Designing an antibody Fv against a Hymenobacter DUF4189 protein

The target is a Hymenobacter protein containing a DUF4189 domain, and the sequence used may be only part of it. The site spans a helix, several strands and nearby loops.

Target sequence: MKAFLFLAAFILFPLAKSNAQTAAYLCSQTGAYGYCYGNSNVNGCAYNMCVKYGGTSPYSVFSTSSKGYGALVVGTGSNGVRVIGASGGYSSGADAVNRAKNECISRGGQNIYVADTWNDQN

Starting heavy-chain and light-chain variable domains: VH: QVQLVQSGAEVKKPGASVKVSCKASGFTLAMSLLHWVRQAPGQRLEWMGWIHPYDGETIYDAKFQGRVTITRDTSASTAYMELSSLRSEDTAVYYCAREMPGPGGSGVWGQGTLVTVSS VL: DIVMTQSPDSLAVSLGERATINCKSSQSLYLSNYGQNFLAWYQQKPGQPPKLLIYWASNRASGVPDRFSGSGSGTDFTLTISSLQAEDVAVYYCKQDTDTSTFGGGTKVEIK

A model of the two together, with the target as the first chain:
């Protein structure tokens, strides 16, 4: 059996909020995170991405039904635990990045970096 | 700034081993899926394997199984690829690349390390 | 083992004209539990590492010009450069990332 096992992700997705356009998930135990946008099952996708990168117990950090610019920012909390901030549905990429930075900082993130930006045009 | 910086070029004789390093800055190496890819002169990109973040498990392409070892030292923020029993056809540029945890594409690449195998 | 086949091997296109590159996989790259195709496109210029252009078959990576677009699903994928520029002379690769990874054979794009 290959070490990369999607089988752990075949279990029914958590009851996802319908109509979400962007979602981000974090596993505090491992620091893994995942995010998805622009399809009909972004919560399930983001959860499974978090599992793919080592998430054992992912929880939702961000979800929005709004299309637009989004960003993901990564940082480290005071205990060395990963923190993320995410945004979506903005009319500009700069505003999306600033919001994601502020979300990460408000959760205690330090040494932050912008991990990704996107424009969800679906 | 997110970057990967690799060790310098190496010249090796057939039968030797090479260990290429890949130092991460601006992100947490232990929480990143890292690929190793090579390219012989004038040829296509060739995937060698990856090391899973968190648990450090590795998967190698069958072509390299038994000769390649991918490791990491998280305290030094450095990953390594070691290729043993070198042959002339192992002459190539070797790259490390970080996979993005959302889209799954390799968005950050090292500069490449030329390994020349000649007698 | 997923085989990735690119066509053509090389392509000569006049400046400002459309370039079209095809990639076929031996298995579907659509994973329903993600709702995404795990297919990416990379650009590589001589002496440089590859640069990510497109992920999830059709999404442009940050900073990639609008003239680059990706389309397709399942086993058949296309990269289109709508108006070729001088700086687009490069080799282009598709890559699947469903479990392991596999590159296509590459397509060299030149100015006619």
């Amino acid at each position: 059996m290959k070490a990369f096992l999607f089988l752990a992700a075949f279990i029914l997705f958590p009851l996802a909020k319908s109509n979400a356009q962007t979602a981000a998930y974090l596993c505090s135990q491992t620091g893994a995170y995942g995010y998805c946008y622009g399809n009909s099952n972004v919560n399930g996708c983001a959860y499974n991405m978090c599992v793919k990168y080592g998430g054992t117990s992912p929880y939702s950090v961000f979800s929005t039904s709004s299309k637009g610019y989004g960003a993901l920012v990564v940082g480290t909390g005071s205990n060395g635990v990963r923190v993320i901030g995410a945004s979506g549905g903005y009319s500009s990429g700069a505003d999306a990045v600033n919001r994601a930075k502020n979300e990460c900082i408000s959760r205690g993130g330090q040494n932050i970096y912008v991990a990704d930006t996107w424009n969800d045009q679906n | 700034q997110v970057q990967l910086v690799q060790s310098g070029a190496e010249v090796k004789k057939p039968g030797a081993s090479v260990k290429v390093s890949c130092k991460a800055s601006g992100f947490t190496l232990a929480m990143s899926l890292l690929h190793w890819v090579r390219q012989a002169p004038g040829q296509r990109l060739e995937w060698m394997g990856w090391i899973h973040p968190y648990d450090g498990e590795t998967i190698y392409d069958a072509k390299f199984q038994g000769r390649v070892t991918i490791t990491r030292d998280t305290s030094a923020s450095t990953a390594y690829m070691e290729l043993s029993s070198l042959r002339s056809e192992d002459t190539a540029v070797y790259y490390c690349a970080r996979e993005m945890p959302g889209p799954g594409g390799s968005g950050v690449w090292g500069q490449g390390t030329l390994v020349t195998v000649s007698s | 083992d997923i085989v990735m086949t690119q066509s053509p091997d090389s392509l000569a296109v006049s400046l400002g004209e459309r370039a079209t590159i095809n990639c076929k996989s031996s298995q579907s790259l659509y994973l329903s539990n993600y709702g995404q195709n795990f297919l990416a496109w990379y650009q590589q210029k001589p002496g440089q590492p590859p640069k990510l252009l497109i992920y999830w078959a059709s999404n442009r990576a940050s900073g990639v010009p609008d003239r680059f677009s990706g389309s397709g699903s399942g086993t058949d994928f296309t990269l289109t450069i709508s108006s070729l520029q001088a700086e687009d002379v490069a080799v282009y690769y598709c890559k699947q990332d469903t479990d392991t990874s596999t590159f296509g054979g590459g397509t060299k794009v030149e100015i006619k």

Numbering is sequential along each chain. Every structure and binding outcome here is computed, not measured. Each trial modifies the reference, meaning the best design so far, and is compared with it.

Trial 1 makes heavy-chain H52N and M100R and light-chain N59R. H52 packs on target Y53 and hydrogen-bonds to the target K52 backbone, M100 bonds to target Y53 through its backbone, and N59 grazes target Y37. The predicted outcome is a gain of affinity, and all three substitutions enter the reference. R100 adds a salt bridge to target D116 and a hydrogen bond to target Y35, R59 reaches the backbone of target Y37 and G38, and N52 makes only faint contact. The long arginines plausibly reach polar partners their predecessors miss, though neither is tested alone.

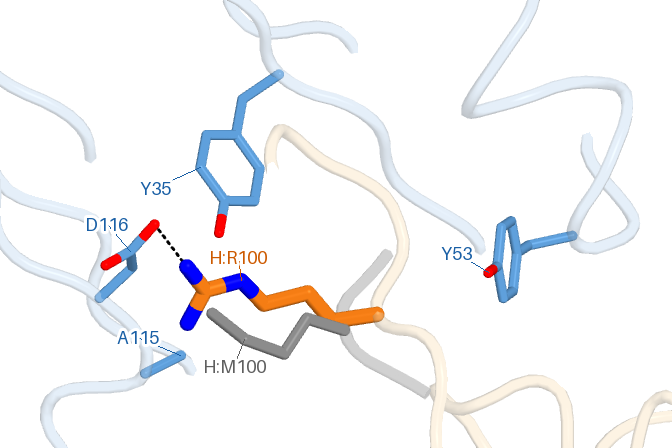
Heavy-chain M100R, old side chain gray and new orange, with target Y35, Y53, A115 and D116 in blue. The close-ups each come from a single predicted structure, whose polar contacts are dashed; the text follows the consensus of the predictions, so the two can differ.

Trial 2 pairs heavy-chain P103L, in CDR-H3, with light-chain Y34K, in CDR-L1. P103 rests on target Y35, C36 and Y37, and Y34 on helix residues C45, N48 and M49 of the target. The pair yields a binder predicted to grip far less firmly than the reference. No reliable pose emerges, so new contacts cannot be read. Putting a charge on that largely nonpolar helix patch is one possible cause.

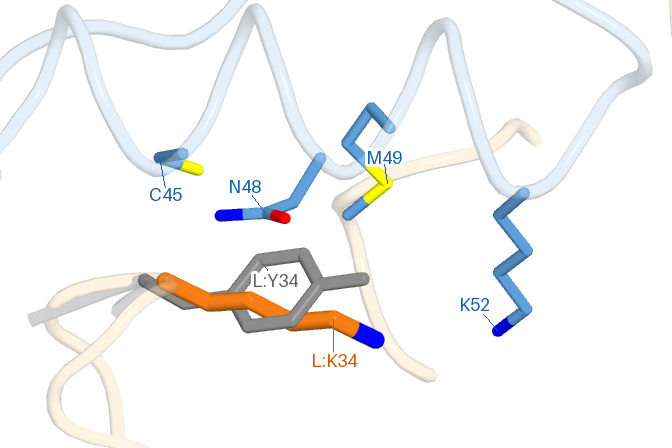
Light-chain Y34K, laid onto the earlier design's pose, with target C45, N48, M49 and K52.

Trial 3 makes heavy-chain Y54L and D55N in CDR-H2. Y54 packs on target T30 and bonds to its backbone, while D55 has no lasting contact. Should both be adopted, the target is expected to be held more tightly, so they join the reference. L54 lies against target A32, and N55 brushes target G54. A compact nonpolar side chain may fit better here, or removing the negative charge may help.

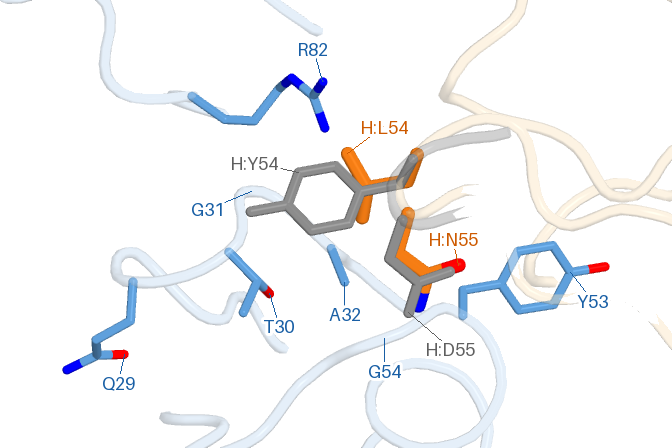
Heavy-chain Y54L and D55N near target T30, A32 and G54.

Trial 4 combines heavy-chain G102Y with light-chain R59K. G102 lightly touches target Y35 and M49, and R59 bonds to the backbone of target Y37 and G38. The prediction is a large loss of affinity. Yet K59 keeps those bonds, and Y102 packs and hydrogen-bonds with target Y35 and Y37. Heavy-chain P101 loses its packing on target Y33, so the new ring may distort CDR-H3.

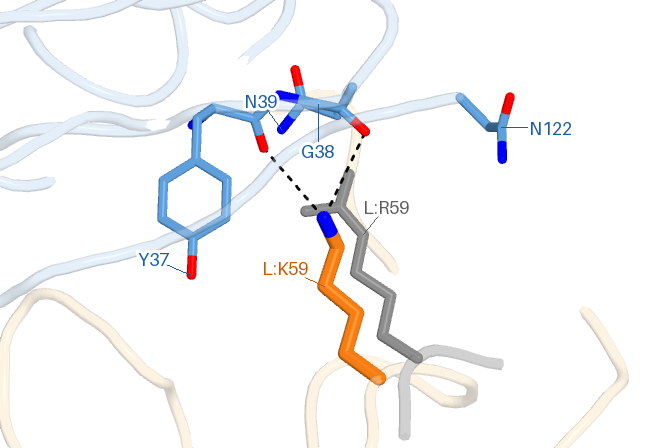
Light-chain R59K near target Y37 and G38.

Trial 5 makes heavy-chain L54G and light-chain N33F and N37E. L54 packs on target A32, N33 packs on target N48 and forms backbone bonds with the helix, and N37 makes no steady contact. This binder is predicted to grip less firmly than the reference. F33 retains the backbone bonds, while G54 and E37 have no steady partner. Losing the leucine's packing is a reasonable, unproven explanation.

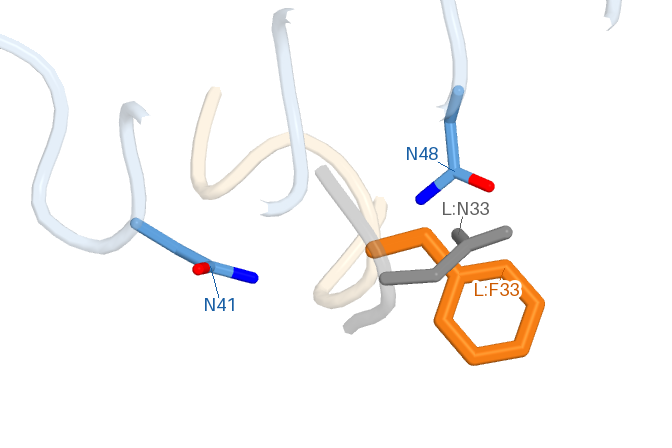
Light-chain N33F with target N41 and N48.

Trial 6 pairs heavy-chain P103I with light-chain A61F. P103 lies on target Y35 through Y37, while A61, in CDR-L2, has no lasting contact. With these adopted, the model has the target held more tightly, and both are carried forward. Neither new side chain touches the target steadily, so direct contacts do not explain the gain. Loop rearrangement might: heavy-chain N52 gains a bond to the target K52 backbone, and heavy-chain R100 regains one to target Y35.

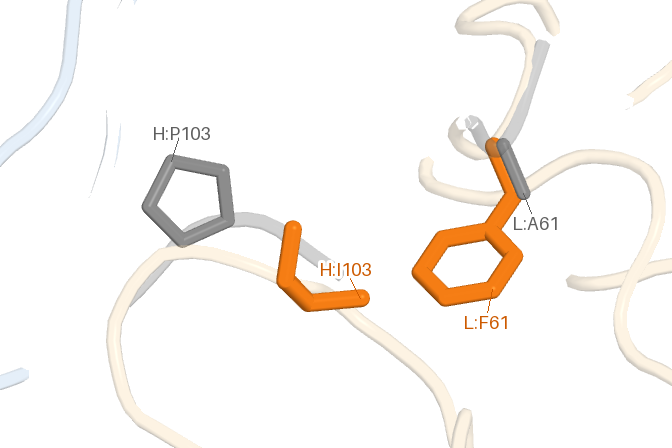
Heavy-chain P103I and light-chain A61F, with the old binder laid onto the new pose and no target residue close enough to draw.

Trial 7 introduces heavy-chain L33R and light-chain G35R. L33, in CDR-H1, packs on target K52 and Y53, and G35 skims the target's N39 to N41 loop. The predicted outcome is a steep loss of affinity. R35 bonds to target S40, but R33 sets a positive charge beside target K52, whose salt bridge to heavy-chain E99 disappears. Repulsion probably contributes.

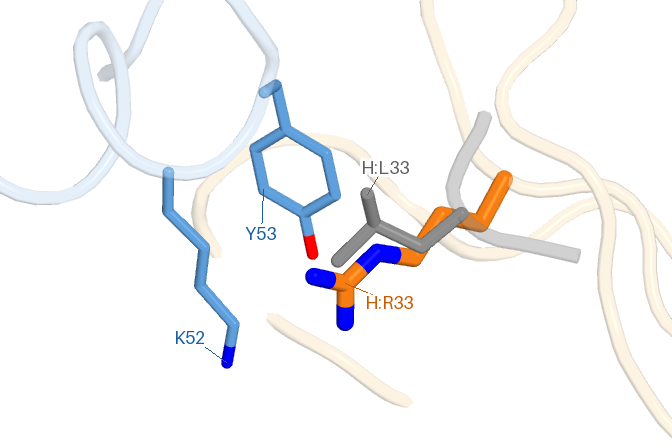
Heavy-chain L33R beside target K52 and Y53.

Trial 8 makes heavy-chain R100M and light-chain N33L and G35N. R100 engages target Y35, Y53, A115 and D116, N33 bonds through its backbone to target N41, C45 and N48, and G35 makes only glancing contact. The resulting binder is expected to grip much less firmly than the reference. M100 merely grazes the arginine's partners, L33 holds only target N48, and N35 bonds to target S40. Methionine cannot form the salt bridge, which likely accounts for part of the loss.

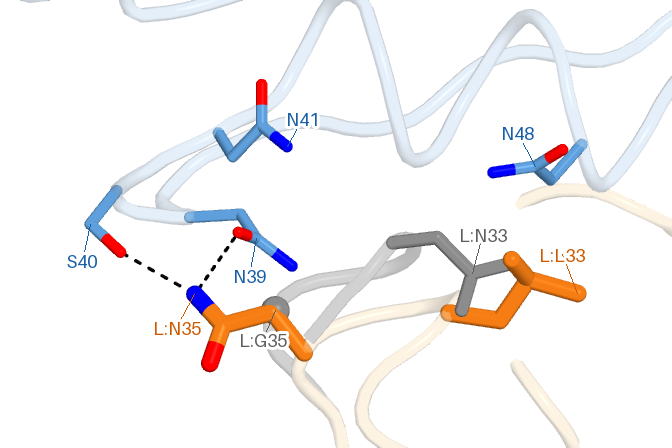
Light-chain N33L and G35N with target N39, S40, N41 and N48.

Trial 9 combines heavy-chain E99G with light-chain Y55S and R59N. E99 forms the salt bridge with target K52, framework residue Y55 brushes target Y37, and R59 packs on that tyrosine and bonds to its backbone. Should these be adopted, the target is predicted to be held far more weakly. G99 and S55 make no steady contact, and N59 scarcely reaches the target. Shortening these side chains seems to release both target K52 and Y37.

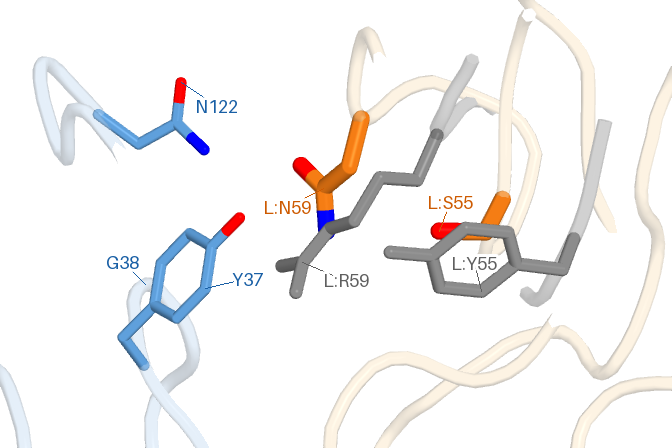
Light-chain R59N and Y55S near target Y37, G38 and N122.

Trial 10 makes heavy-chain N52Q and R100H and light-chain N33L. N52 bonds to the backbone of target K52 and Y53, R100 pairs with target D116, and N33 bonds to target N41, C45 and N48. The computed outcome is a large loss of affinity. Q52 only packs on target Y53, H100 keeps just its backbone bond to that residue, and L33 holds only target N41. Glutamine may be too long for asparagine's bonds, and histidine too short and weakly charged for arginine's.

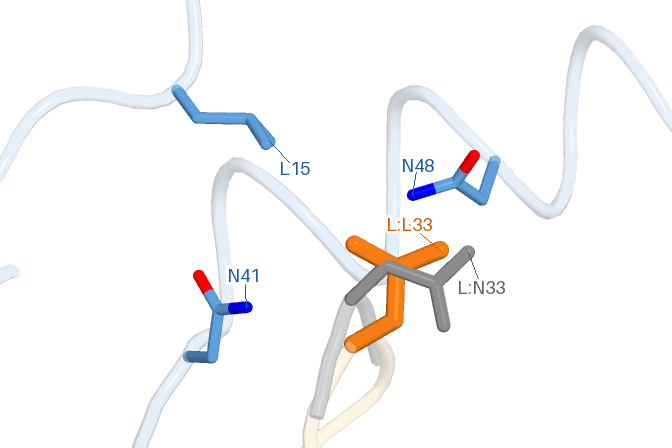
Light-chain N33L with target L15, N41 and N48.

Trial 11 pairs heavy-chain M31W with light-chain Y34L. M31 packs on target A32, Y33 and R82, while Y34 covers target C45, N48 and M49 and bonds to the N48 backbone. They yield a binder predicted to grip far less firmly than the reference. W31 spreads toward target T30 and V81, L34 loses target M49 and the N48 bond, and heavy-chain N52 loses its backbone partners. Tryptophan may displace its neighbors, while leucine may cover too little helix.

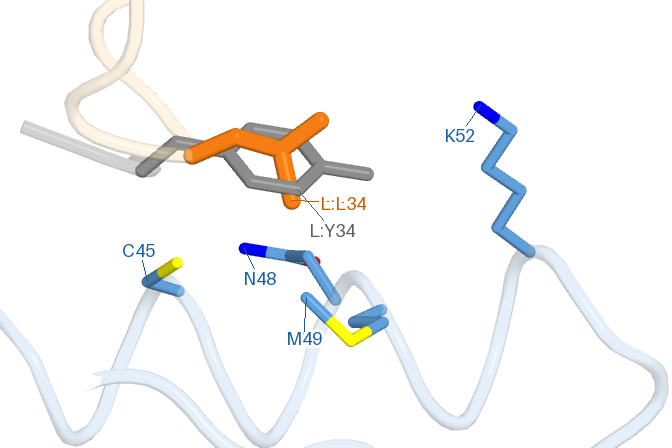
Light-chain Y34L with target C45, N48, M49 and K52.

Trial 12 makes heavy-chain R100Y and light-chain Y34F, replacing the partner of target D116 and the tyrosine on the target helix. With both adopted, the target is expected to be held more weakly. Y100 bonds to target Y33 and packs on target Y35 but forms no salt bridge. F34 preserves the helix packing without the bond to the target N48 backbone. The missing charge, the missing hydroxyl or both could be responsible.

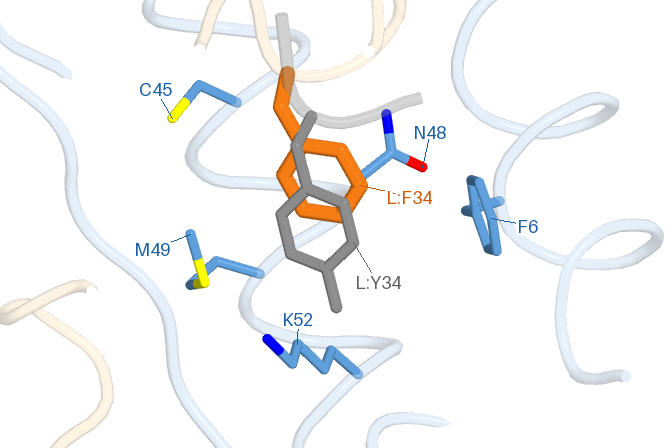
Light-chain Y34F with target F6, C45, N48, M49 and K52.

Trial 13 makes heavy-chain A30L, E99F and R100I. A30 grazes target Y53 and R82, while E99 and R100 pair with target K52 and D116. The prediction is a severe loss of affinity. The model finds no convincing pose, perhaps because nonpolar side chains cannot replace either salt bridge.

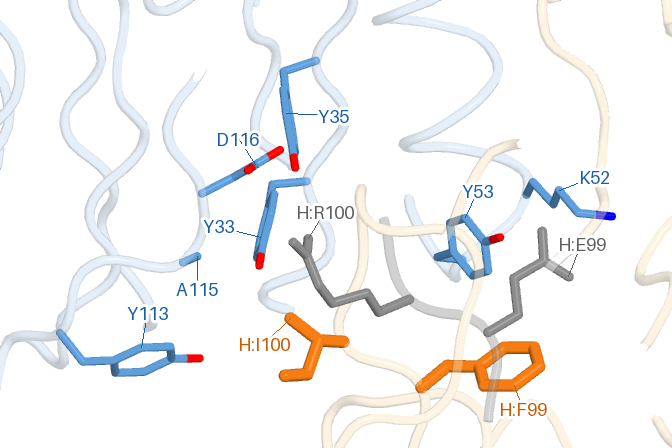
Heavy-chain R100I and E99F with target residues including K52, Y53 and D116.

Trial 14 pairs heavy-chain L33F with light-chain S32G. L33 rests on target K52 and Y53, and the S32 backbone bonds to target N41. This binder is modelled as gripping less firmly than the reference. Both new residues keep those contacts, so the cause is unclear. The larger ring may nudge heavy-chain N52, which loses its bond to the target K52 backbone.

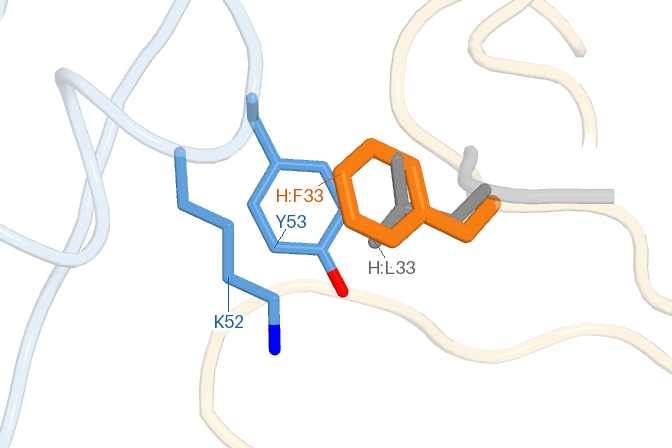
Heavy-chain L33F beside target K52 and Y53.

Trial 15 makes heavy-chain M31L and S32Y. M31 lies across target A32, Y33 and R82, and S32 just reaches target Y53. Should these be adopted, the target is predicted to be held much more weakly. Y32 bonds to target R82 and Y113, but L31 retains only target R82, and heavy-chain N52 again loses its bonds. Extra bulk in CDR-H1 may unseat the neighboring loop.

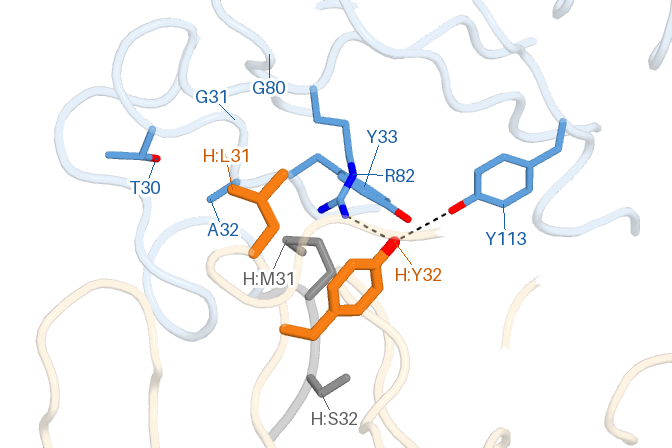
Heavy-chain M31L and S32Y near target A32, Y33, R82 and Y113.

Trial 16 combines heavy-chain N52H with light-chain G35N. N52 bonds to the backbone of target K52 and Y53, and G35 skims the target's N39 to N41 loop. The predicted outcome is a large loss of affinity. H52 stays on target Y53 but loses target K52, while N35 bonds to target N39 and S40. Every replacement of G35 gains bonds yet appears in a much poorer design, suggesting that glycine's small size or flexibility matters, although it never changes alone.

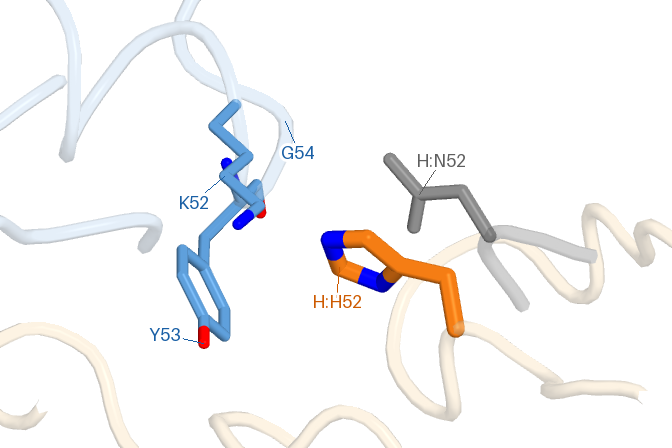
Heavy-chain N52H with target K52, Y53 and G54.

The best design is the reference set in trial 6, which has a confidently modelled interface and is predicted to bind far better than the start. It carries heavy-chain H52N, Y54L, D55N, M100R and P103I and light-chain N59R and A61F.

Final sequences: VH: QVQLVQSGAEVKKPGASVKVSCKASGFTLAMSLLHWVRQAPGQRLEWMGWINPLNGETIYDAKFQGRVTITRDTSASTAYMELSSLRSEDTAVYYCARERPGIGGSGVWGQGTLVTVSS VL: DIVMTQSPDSLAVSLGERATINCKSSQSLYLSNYGQNFLAWYQQKPGQPPKLLIYWASRRFSGVPDRFSGSGSGTDFTLTISSLQAEDVAVYYCKQDTDTSTFGGGTKVEIK

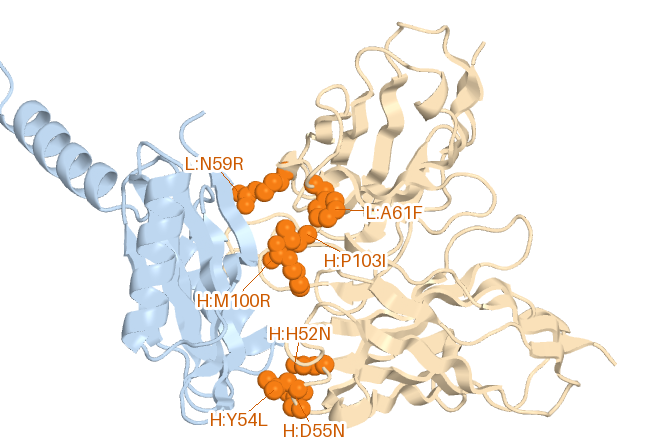
The final complex, target pale blue and binder pale orange, with side chains that differ from the start as orange spheres.

The predictions favor complementary charges in CDR-H3, with heavy-chain E99 facing target K52 and heavy-chain R100 facing target D116. Around target K52 and Y53 they favor a short amide at heavy-chain 52, leucine at heavy-chain 33 and the packing of heavy-chain P101. Flexible heavy-chain M31 suits target A32, Y33 and R82, and a compact nonpolar residue suits heavy-chain 54. Light-chain Y34 supplies a ring and hydroxyl for the target helix, light-chain N33 adds backbone bonds, and light-chain R59 reaches target Y37.

They disfavor removing either salt bridge, placing positive charge beside target K52, enlarging heavy-chain residues 31 to 33, and replacing the glycines at heavy-chain 102 and light-chain 35. Because substitutions always come in groups, each preference is an inference, and new contacts often accompany weaker predicted binding when established ones are disturbed.